The starting design is a 66-residue minibinder that sits against a polymerase nucleotidyl transferase domain-containing protein from Eubacteriales.

Target sequence: MTDHRAWAKMLAEKALARFGARVWFMGLQGSVRRGAATESSDIDFVLILDRLDTADLSAYRELVRSMPDSEKACGFVSGRKELLAWPRADLFQFYHDTEALYGSLSEVGALLCPQDARGALHMGAANVYHAACHSFLFEDASANLPALYKAAFFVLQAQAFAASGVYCEDAAALERHLPDADSRAVLAGRGQKAFTPQEAPEHYALLVRWAGAVLRGFGED

Starting design: NEELVRELARQLRFFRVFFPSIDQELFARLSARLIRRIARGEFTEEQARRQVRRLQRAFVWHWGDR

Predicted complex (target, then binder):
């Protein structure tokens, strides 16, 4: 059995040995960070160097390939300046979804403002709205519902944060901080793994109604 | 098998609908290559699903497992 946190600590030690003072930050994301990892989970390891070039990428690839179960390795790699210039809507979620193993994201946190969370909410709601409408009209509607609900989860995190100032890491926290019945119903849909064609229209009605209401909120501001 | 290949191809095509701002041509090329490798039997079902998730996350970093 893979001890995912021990694996991450081992890679962090290798990265420090190879890059030394050039390591600006290392962290964990995803199910390993949340304590929900299974044997099939990716290990989402974050490495940020002071600068990043292809020689650094080659060196890091060697470290990752030296790990046991290296096929599980996944994650985010960047130079410091590139991360600090990342699109703020994405950087908002990156900041809140990353556990530090080395260094700190305090400099990232200092760049973020309430508008960045609202930007993530706005863009995410538009993407879900479009994808739901498109899927209902032109795709295999019932087969696409799991993907729609998965994408909606990230939008719900931004929605709850905009409403309460609390970043919710999981469904239980979202239940407590989502602002309305439709948003909570959208959260519940993520729990369902498969959908029949007969039930699909009600799920699309919910998703279109919820995402549409979010979008109209930005038009009225 | 053929059913798995069809399912994963559908997932990759629908991903482009969600994220119109990603590099559509590059994602489509990488998707087609990955699907061909899966169809040739290079991966177990678990490995194939992992490869699809990894490709998606290369374009949208937070897209992943639960």
């Amino acid at each position: 059995m893979t001890d995912h946190r021990a694996w991450a600590k081992m890679l962090a030690e290798k990265a420090l040995a190879r890059f030394g003072a050039r390591v600006w930050f290392m962290g964990l994301q995803g199910s390993v960070r949340r304590g929900a990892a299974t044997e099939s989970s990716d290990i989402d390891f974050v490495l940020i160097l002071d600068r990043l070039d292809t020689a650094d990428l080659s060196a890091y690839r060697e470290l990752v390939r030296s790990m046991p179960d290296s096929e599980k390795a996944c994650g985010f790699v960047s130079g410091r300046k590139e991360l600090l210039a990342w699109p703020r809507a994405d950087l908002f979620q990156f900041y809140h979804d990353t556990e530090a193993l080395y260094g700190s994201l305090s400099e990232v946190g200092a760049l973020l403002c309430p508008q960045d969370a609202r930007g993530a909410l706005h863009m995410g709601a538009a993407n879900v709205y479009h994808a739901a409408c498109h899927s209902f009209l032109f795709e295999d509607a019932s087969a696409n519902l799991p993907a729609l609900y998965k994408a909606a989860f990230f939008v719900l995190q931004a929605q709850a944060f905009a409403a309460s100032g609390v970043y919710c890491e999981d469904a239980a926290a979202l239940e407590r901080h989502l602002p309305d019945a439709d948003s909570r119903a959208v959260l519940a849909g993520r729990g369902q793994k498969a959908f029949t064609p007969q039930e699909a229209p009600e799920h699309y009605a919910l998703l279109v109604r919820w995402a549409g209401a979010v979008l109209r909120g930005f038009g009225e501001d | 098998n053929e059913e798995l290949v069809r399912e994963l191809a559908r997932q990759l095509r629908f991903f482009r609908v969600f994220f119109p701002s990603i590099d559509q041509e590059l994602f489509a090329r990488l998707s087609a290559r990955l699907i061909r490798r899966i169809a040739r039997g290079e991966f177990t079902e678990e490995q194939a699903r992992r490869q699809v998730r990894r490709l998606q996350r290369a374009f949208v970093w937070h897209w992943g497992d639960r």

All structures here are predicted, and every effect on binding is judged from the computed interface rather than measured.

Helix 1 of the binder lays Phe14, Val17 and Phe18 on a largely nonpolar target patch around Ala131, Ala147 and Leu148. Helix 3 presents Arg50, Arg53, Arg54 and Arg57 to a polar region that includes target Asp42, Asp44 and exposed loop backbone. In the binder's C-terminal loop, Trp61 rests against target Phe76 and Phe94, and Trp63 against target Lys150 and Ala151. Each variant is compared with the parent sequence, meaning the best design so far.

If R66D were made, predicted binding to the target would improve. Arg66, at the end of the binder's loop, only grazes target Arg34 and Arg190. Aspartate makes similarly faint contact with them and with target Lys150. These neighbours are all positively charged, so the likely benefit is that repulsion gives way to attraction, even without close pairing. R66D is carried forward.

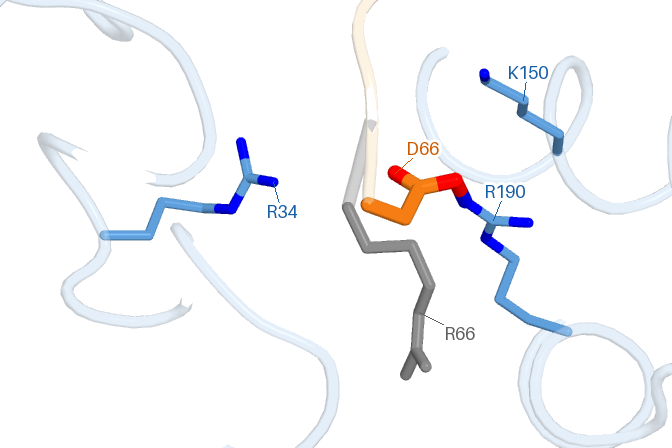
R66D with target Arg34, Lys150 and Arg190, showing the old side chain in gray, the new one in orange and target residues in blue. Only one of the repeated predictions is pictured each time, with dashes for its possible hydrogen bonds; a bond that most other predictions lack is treated as absent in the text.

F14H leaves the design a far weaker binder in prediction. Phe14, in helix 1, nestles among target Ala131, Ser135, Glu139, Asn144, Ala147 and Leu148. With histidine, the binder cannot be placed reliably, so there are no new contacts to read. A smaller, more polar ring presumably covers the alanine and leucine surface poorly and costs more to take out of water. The parent sequence keeps Phe14.

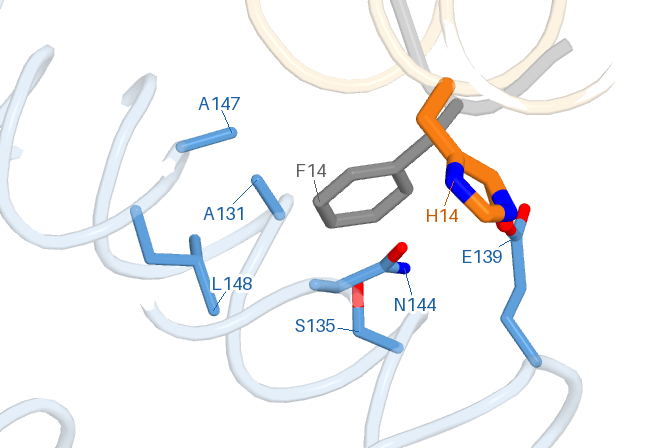
F14H with target Ala131, Ser135, Glu139, Asn144, Ala147 and Leu148.

R53A and H62F modify the binder together, and its predicted affinity holds about steady. In helix 3, Arg53 hydrogen-bonds to the backbone of target Ser40, whereas alanine makes no lasting contact. In the loop, phenylalanine lies against target Phe154 as His62 does, and elsewhere binder Arg50 gains packing against target Asp42. The Arg53 bond may be dispensable, although opposing effects of the two substitutions could also cancel. Neither is kept.

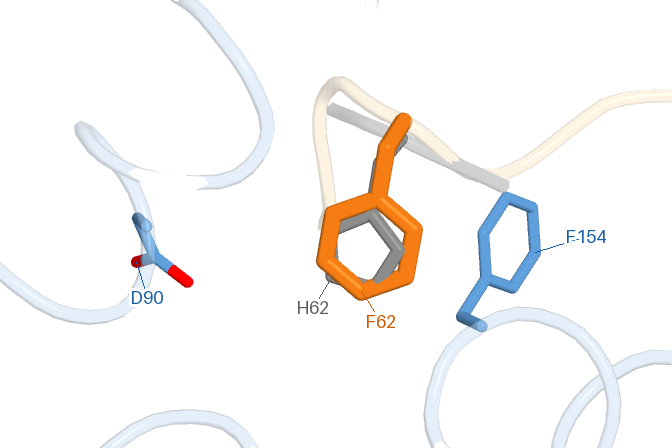
H62F with target Asp90 and Phe154.

Swapped into the parent sequence, F14R is predicted to impair binding severely. Phenylalanine has a defined seat around target Ala131, Ala147 and Leu148, but the arginine variant yields no trustworthy arrangement of the complex. The probable difficulty is putting a strongly hydrated charge on a mostly nonpolar surface, for which nearby target Glu139 apparently cannot compensate. The substitution is dropped.

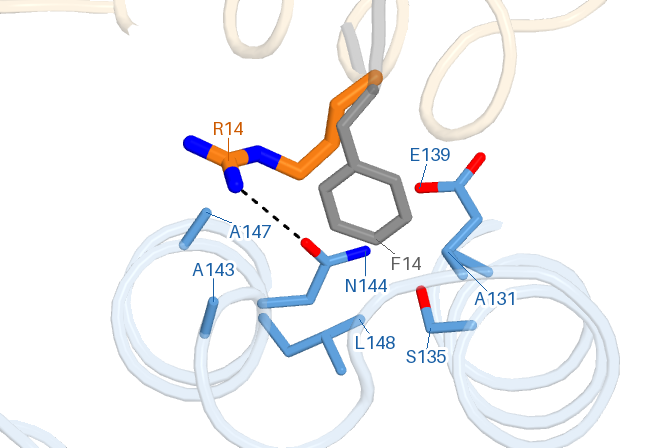
F14R with target residues including Ala131, Glu139, Ala147 and Leu148.

If you make R57K in this binder, predicted binding goes up. Arg57, in helix 3, forms a salt bridge with target Asp44. Lysine keeps that bridge, pairs with target Asp42 as well, and lies along target Cys74. Since the charge is unchanged, geometry is the likely explanation: a flexible chain with a compact charged tip may fit between the aspartates better than arginine's broad, flat guanidinium group. R57K joins the parent sequence.

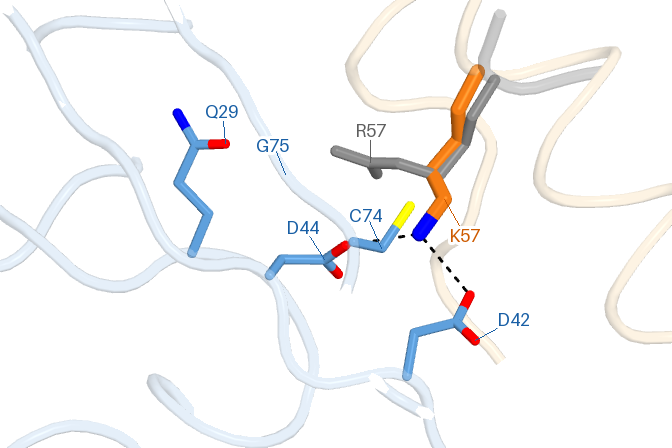
R57K with target Gln29, Asp42, Asp44, Cys74 and Gly75.

Relative to the parent sequence, the variant with R54K and H62R is predicted to bind better. Lys54 hydrogen-bonds to the backbone of target Glu71 and Ala73, just as arginine does. Arg62 preserves histidine's contact with target Phe154 and adds a salt bridge to target Asp90, a combination suited to a long side chain with a charged end. That bridge is a plausible source of the gain, but neither substitution is tested alone, so the credit stays with the pair. Both are carried forward.

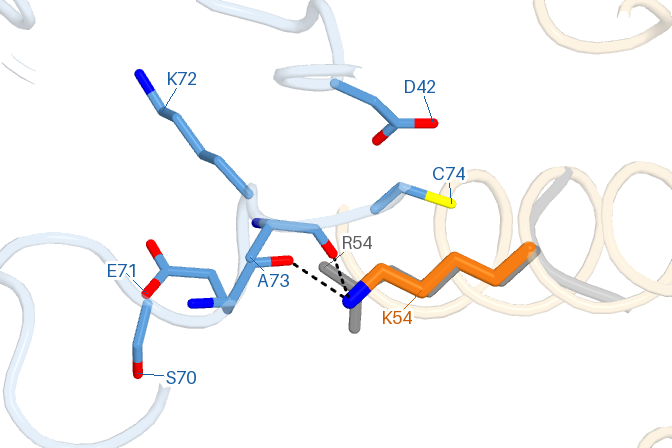
R54K with target Asp42 and the stretch from Ser70 to Cys74.

If R50K were made, modelled binding would be compromised. Arg50, in helix 3, hydrogen-bonds to the backbone of target Ser40 and Ser41, forms a salt bridge with target Asp42, and leans on target Glu71 and Lys72. Lysine only skims this region. Guanidinium can donate hydrogen bonds across a wider span than lysine's amino group, and this site seems to need that reach. The exchange that helps at position 57 therefore does not transfer, and Arg50 stays.

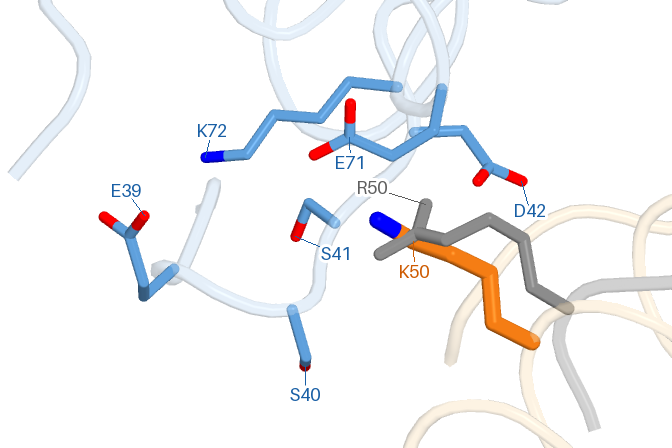
R50K with target Glu39, Ser40, Ser41, Asp42, Glu71 and Lys72.

K54Y is expected to leave the design a weaker binder. Tyrosine rests against target Cys74 but gives up lysine's hydrogen bonds to the backbone of target Glu71 and Ala73. Binder Trp61 also loses a hydrogen bond to target Asp90. Backbone carbonyls are good partners for a positively charged donor, and aromatic packing appears to be an inadequate replacement here. Lys54 is retained.

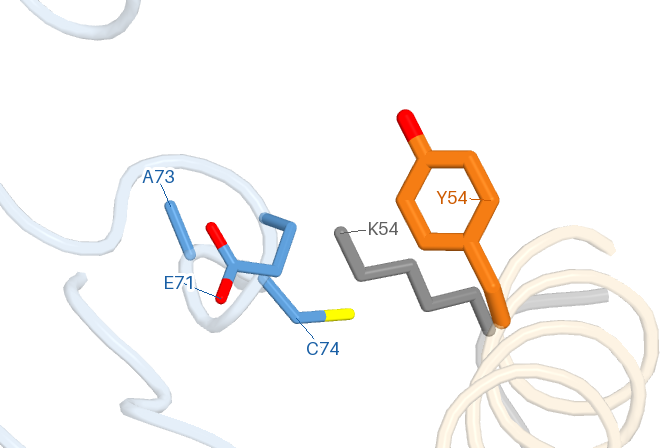
K54Y with target Glu71, Ala73 and Cys74.

Through F18L, the binder's predicted affinity rises. Phe18, in helix 1, contacts target Ala131, Ala147, Leu148 and Ala151, and its backbone hydrogen-bonds to target Asn127. Leucine keeps only the contacts with Ala131, Ala147 and Leu148, while binder Trp63 gains packing against target Phe154. The contacts at position 18 alone do not explain the improvement. One possibility is that the smaller side chain still covers the patch while letting the tryptophan settle more fully. F18L enters the parent sequence.

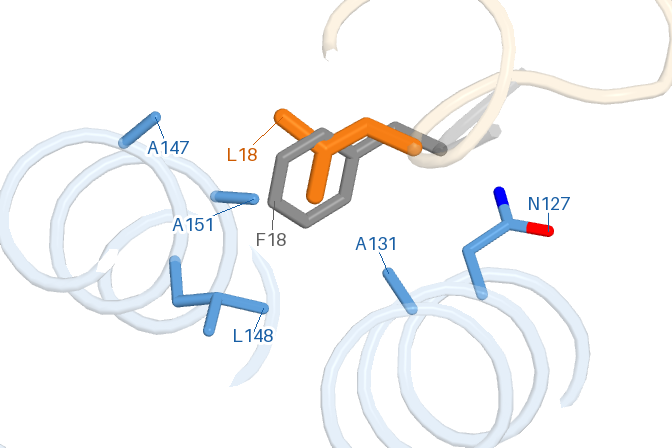
F18L with target Asn127, Ala131, Ala147, Leu148 and Ala151.

Introduced into the parent sequence, R13Y does not appreciably alter modelled binding. Arg13, in helix 1, merely brushes target Glu139, and tyrosine lies more closely against the same residue. The position seems to be at the rim of the interface, where a little extra contact brings little benefit. Arg13 remains.

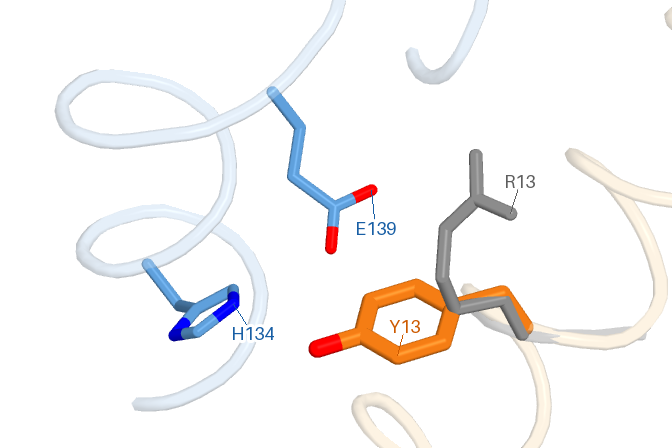
R13Y with target His134 and Glu139.

If you make D65S, computed binding stays about where it is. Asp65, in the binder's loop, touches target Ser41, whereas serine touches target Phe154. The backbone hydrogen bond to target Lys150 also passes from binder Gly64 to Trp63. The loop appears to rearrange, trading one set of contacts for another of similar value. The substitution is not adopted.

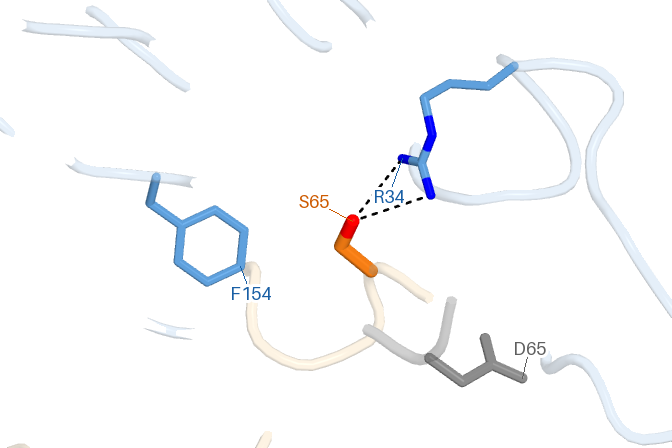
D65S with target Arg34 and Phe154, the old binder superimposed on the new pose.

Compared with the parent sequence, the variant combining L18F and K54A is expected to bind far worse. Phenylalanine regains contact with target Ala151, and binder Trp63 loses its packing against target Phe154. Alanine cannot supply Lys54's hydrogen bonds to the backbone of target Glu71 and Ala73, and finds no stable partner. A new contact between binder Glu46 and target Ser40 does not rescue the variant. Reversing F18L and removing the donor at position 54 may both contribute, but their shares cannot be separated. Leu18 and Lys54 stay.

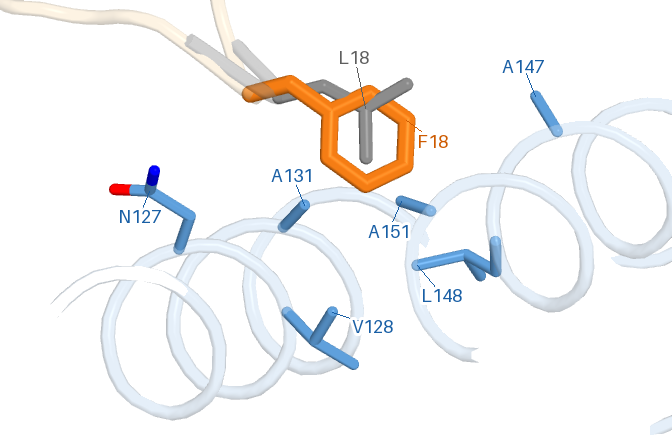
L18F with target Asn127, Val128, Ala131, Ala147, Leu148 and Ala151.

Were W63E made, predicted binding would suffer. Trp63 spreads across target Ala147, Lys150, Ala151 and Phe154. Glutamate offers only a backbone hydrogen bond to Lys150, while binder Gly64 loses its own bond to that residue. Elsewhere, binder Glu46 meets target Ser40, and binder Asp65 gains contact with target Gly30 and a salt bridge to target Arg34. These additions apparently cannot replace the broad nonpolar cover of the indole ring. Trp63 is kept.

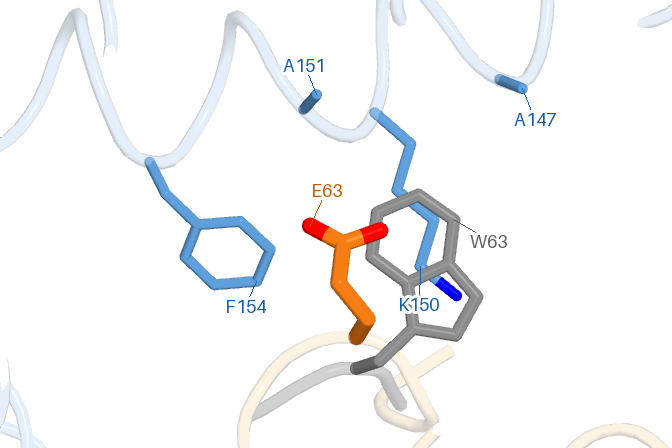
W63E with target Ala147, Lys150, Ala151 and Phe154.

D65G leaves the design about as good a binder in prediction. Aspartate's contact with target Ser41 disappears, and the glycine backbone hydrogen-bonds to target Arg34. Together with the serine variant, this suggests an adaptable stretch of loop that depends little on the side chain at position 65. The parent sequence is unchanged.

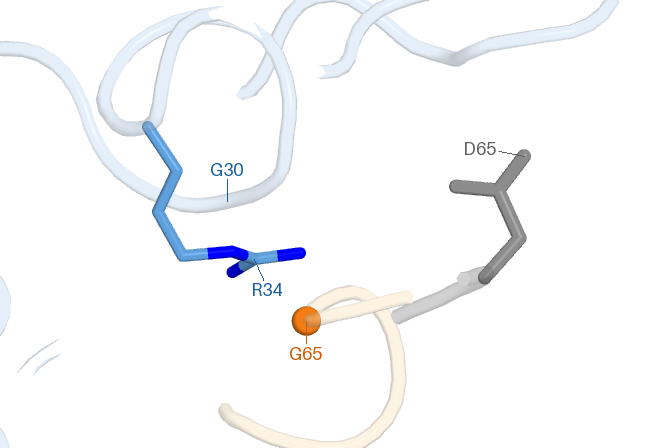
D65G with target Gly30 and Arg34, the old binder superimposed on the new pose.

When the current parent sequence is modified through F14R, its predicted affinity falls sharply. Phenylalanine's packing around target Ala131, Ala147 and Leu148 is lost, and arginine hardly reaches target Glu139 and Asn144. Binder Arg10, a helical turn away, also loses its packing against target Ala143 and its hydrogen bonds to that residue's backbone and to target Asn144. Phe14 thus seems to hold this part of helix 1 in place, even with the substitutions adopted since the earlier F14R variant. It is retained.

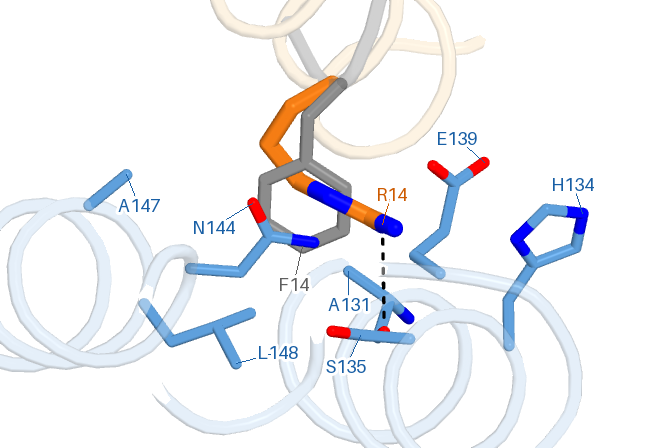
F14R with target residues including Ala131, His134, Glu139, Asn144 and Leu148.

Placed in the parent sequence, R13I makes no clear difference to predicted binding. Isoleucine, like arginine, has only glancing contact with target Glu139. Charged, aromatic and branched nonpolar side chains all fare similarly here, which fits a position that contributes little to the interface. R13I is not carried forward.

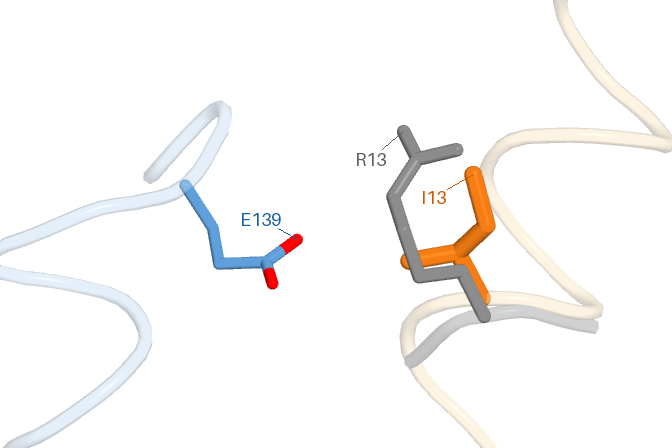
R13I with target Glu139.

The best design overall carries F18L, R54K, R57K, H62R and R66D. It is predicted to bind far better than the starting design, and its interface is modelled with confidence.

Final design: NEELVRELARQLRFFRVLFPSIDQELFARLSARLIRRIARGEFTEEQARRQVRKLQKAFVWRWGDD

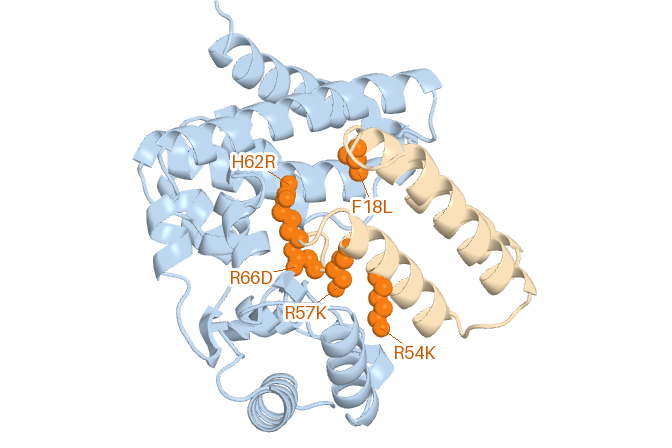
The whole final complex, with the target in pale blue, the binder in pale orange and the side chains that differ from the start as orange spheres.

Against this target, the predictions favor a nonpolar face on helix 1 covering target Ala131, Ala147 and Leu148. Binder Phe14 is its apparent anchor, with Val17 alongside and leucine preferred to phenylalanine at position 18. Binder Arg10 borders the patch with hydrogen bonds to target Ala143 and Asn144.

On helix 3, they favor positively charged hydrogen-bond donors whose shape matches each site. That means arginine at position 50 for target Asp42 and the backbone of Ser40 and Ser41, and lysine at 57 for target Asp42 and Asp44. Position 54 calls for a donor such as lysine to meet the backbone of target Glu71 and Ala73.

In the binder's loop, the favored design combines aromatic packing with complementary charge. Trp63 covers target Ala147, Lys150, Ala151 and Phe154, and Trp61, which no variant tests, sits against target Phe76 and Phe94. Arg62, adopted together with Lys54, pairs with target Asp90, and Asp66 forms salt bridges with target Arg34 and Arg190 in the final model.

Binder positions 13 and 65 tolerate the substitutions tried. The predictions argue against histidine or arginine at 14, lysine at 50, side chains at 54 that give up the backbone hydrogen bonds, glutamate in place of Trp63, and a positively charged residue at the C-terminus.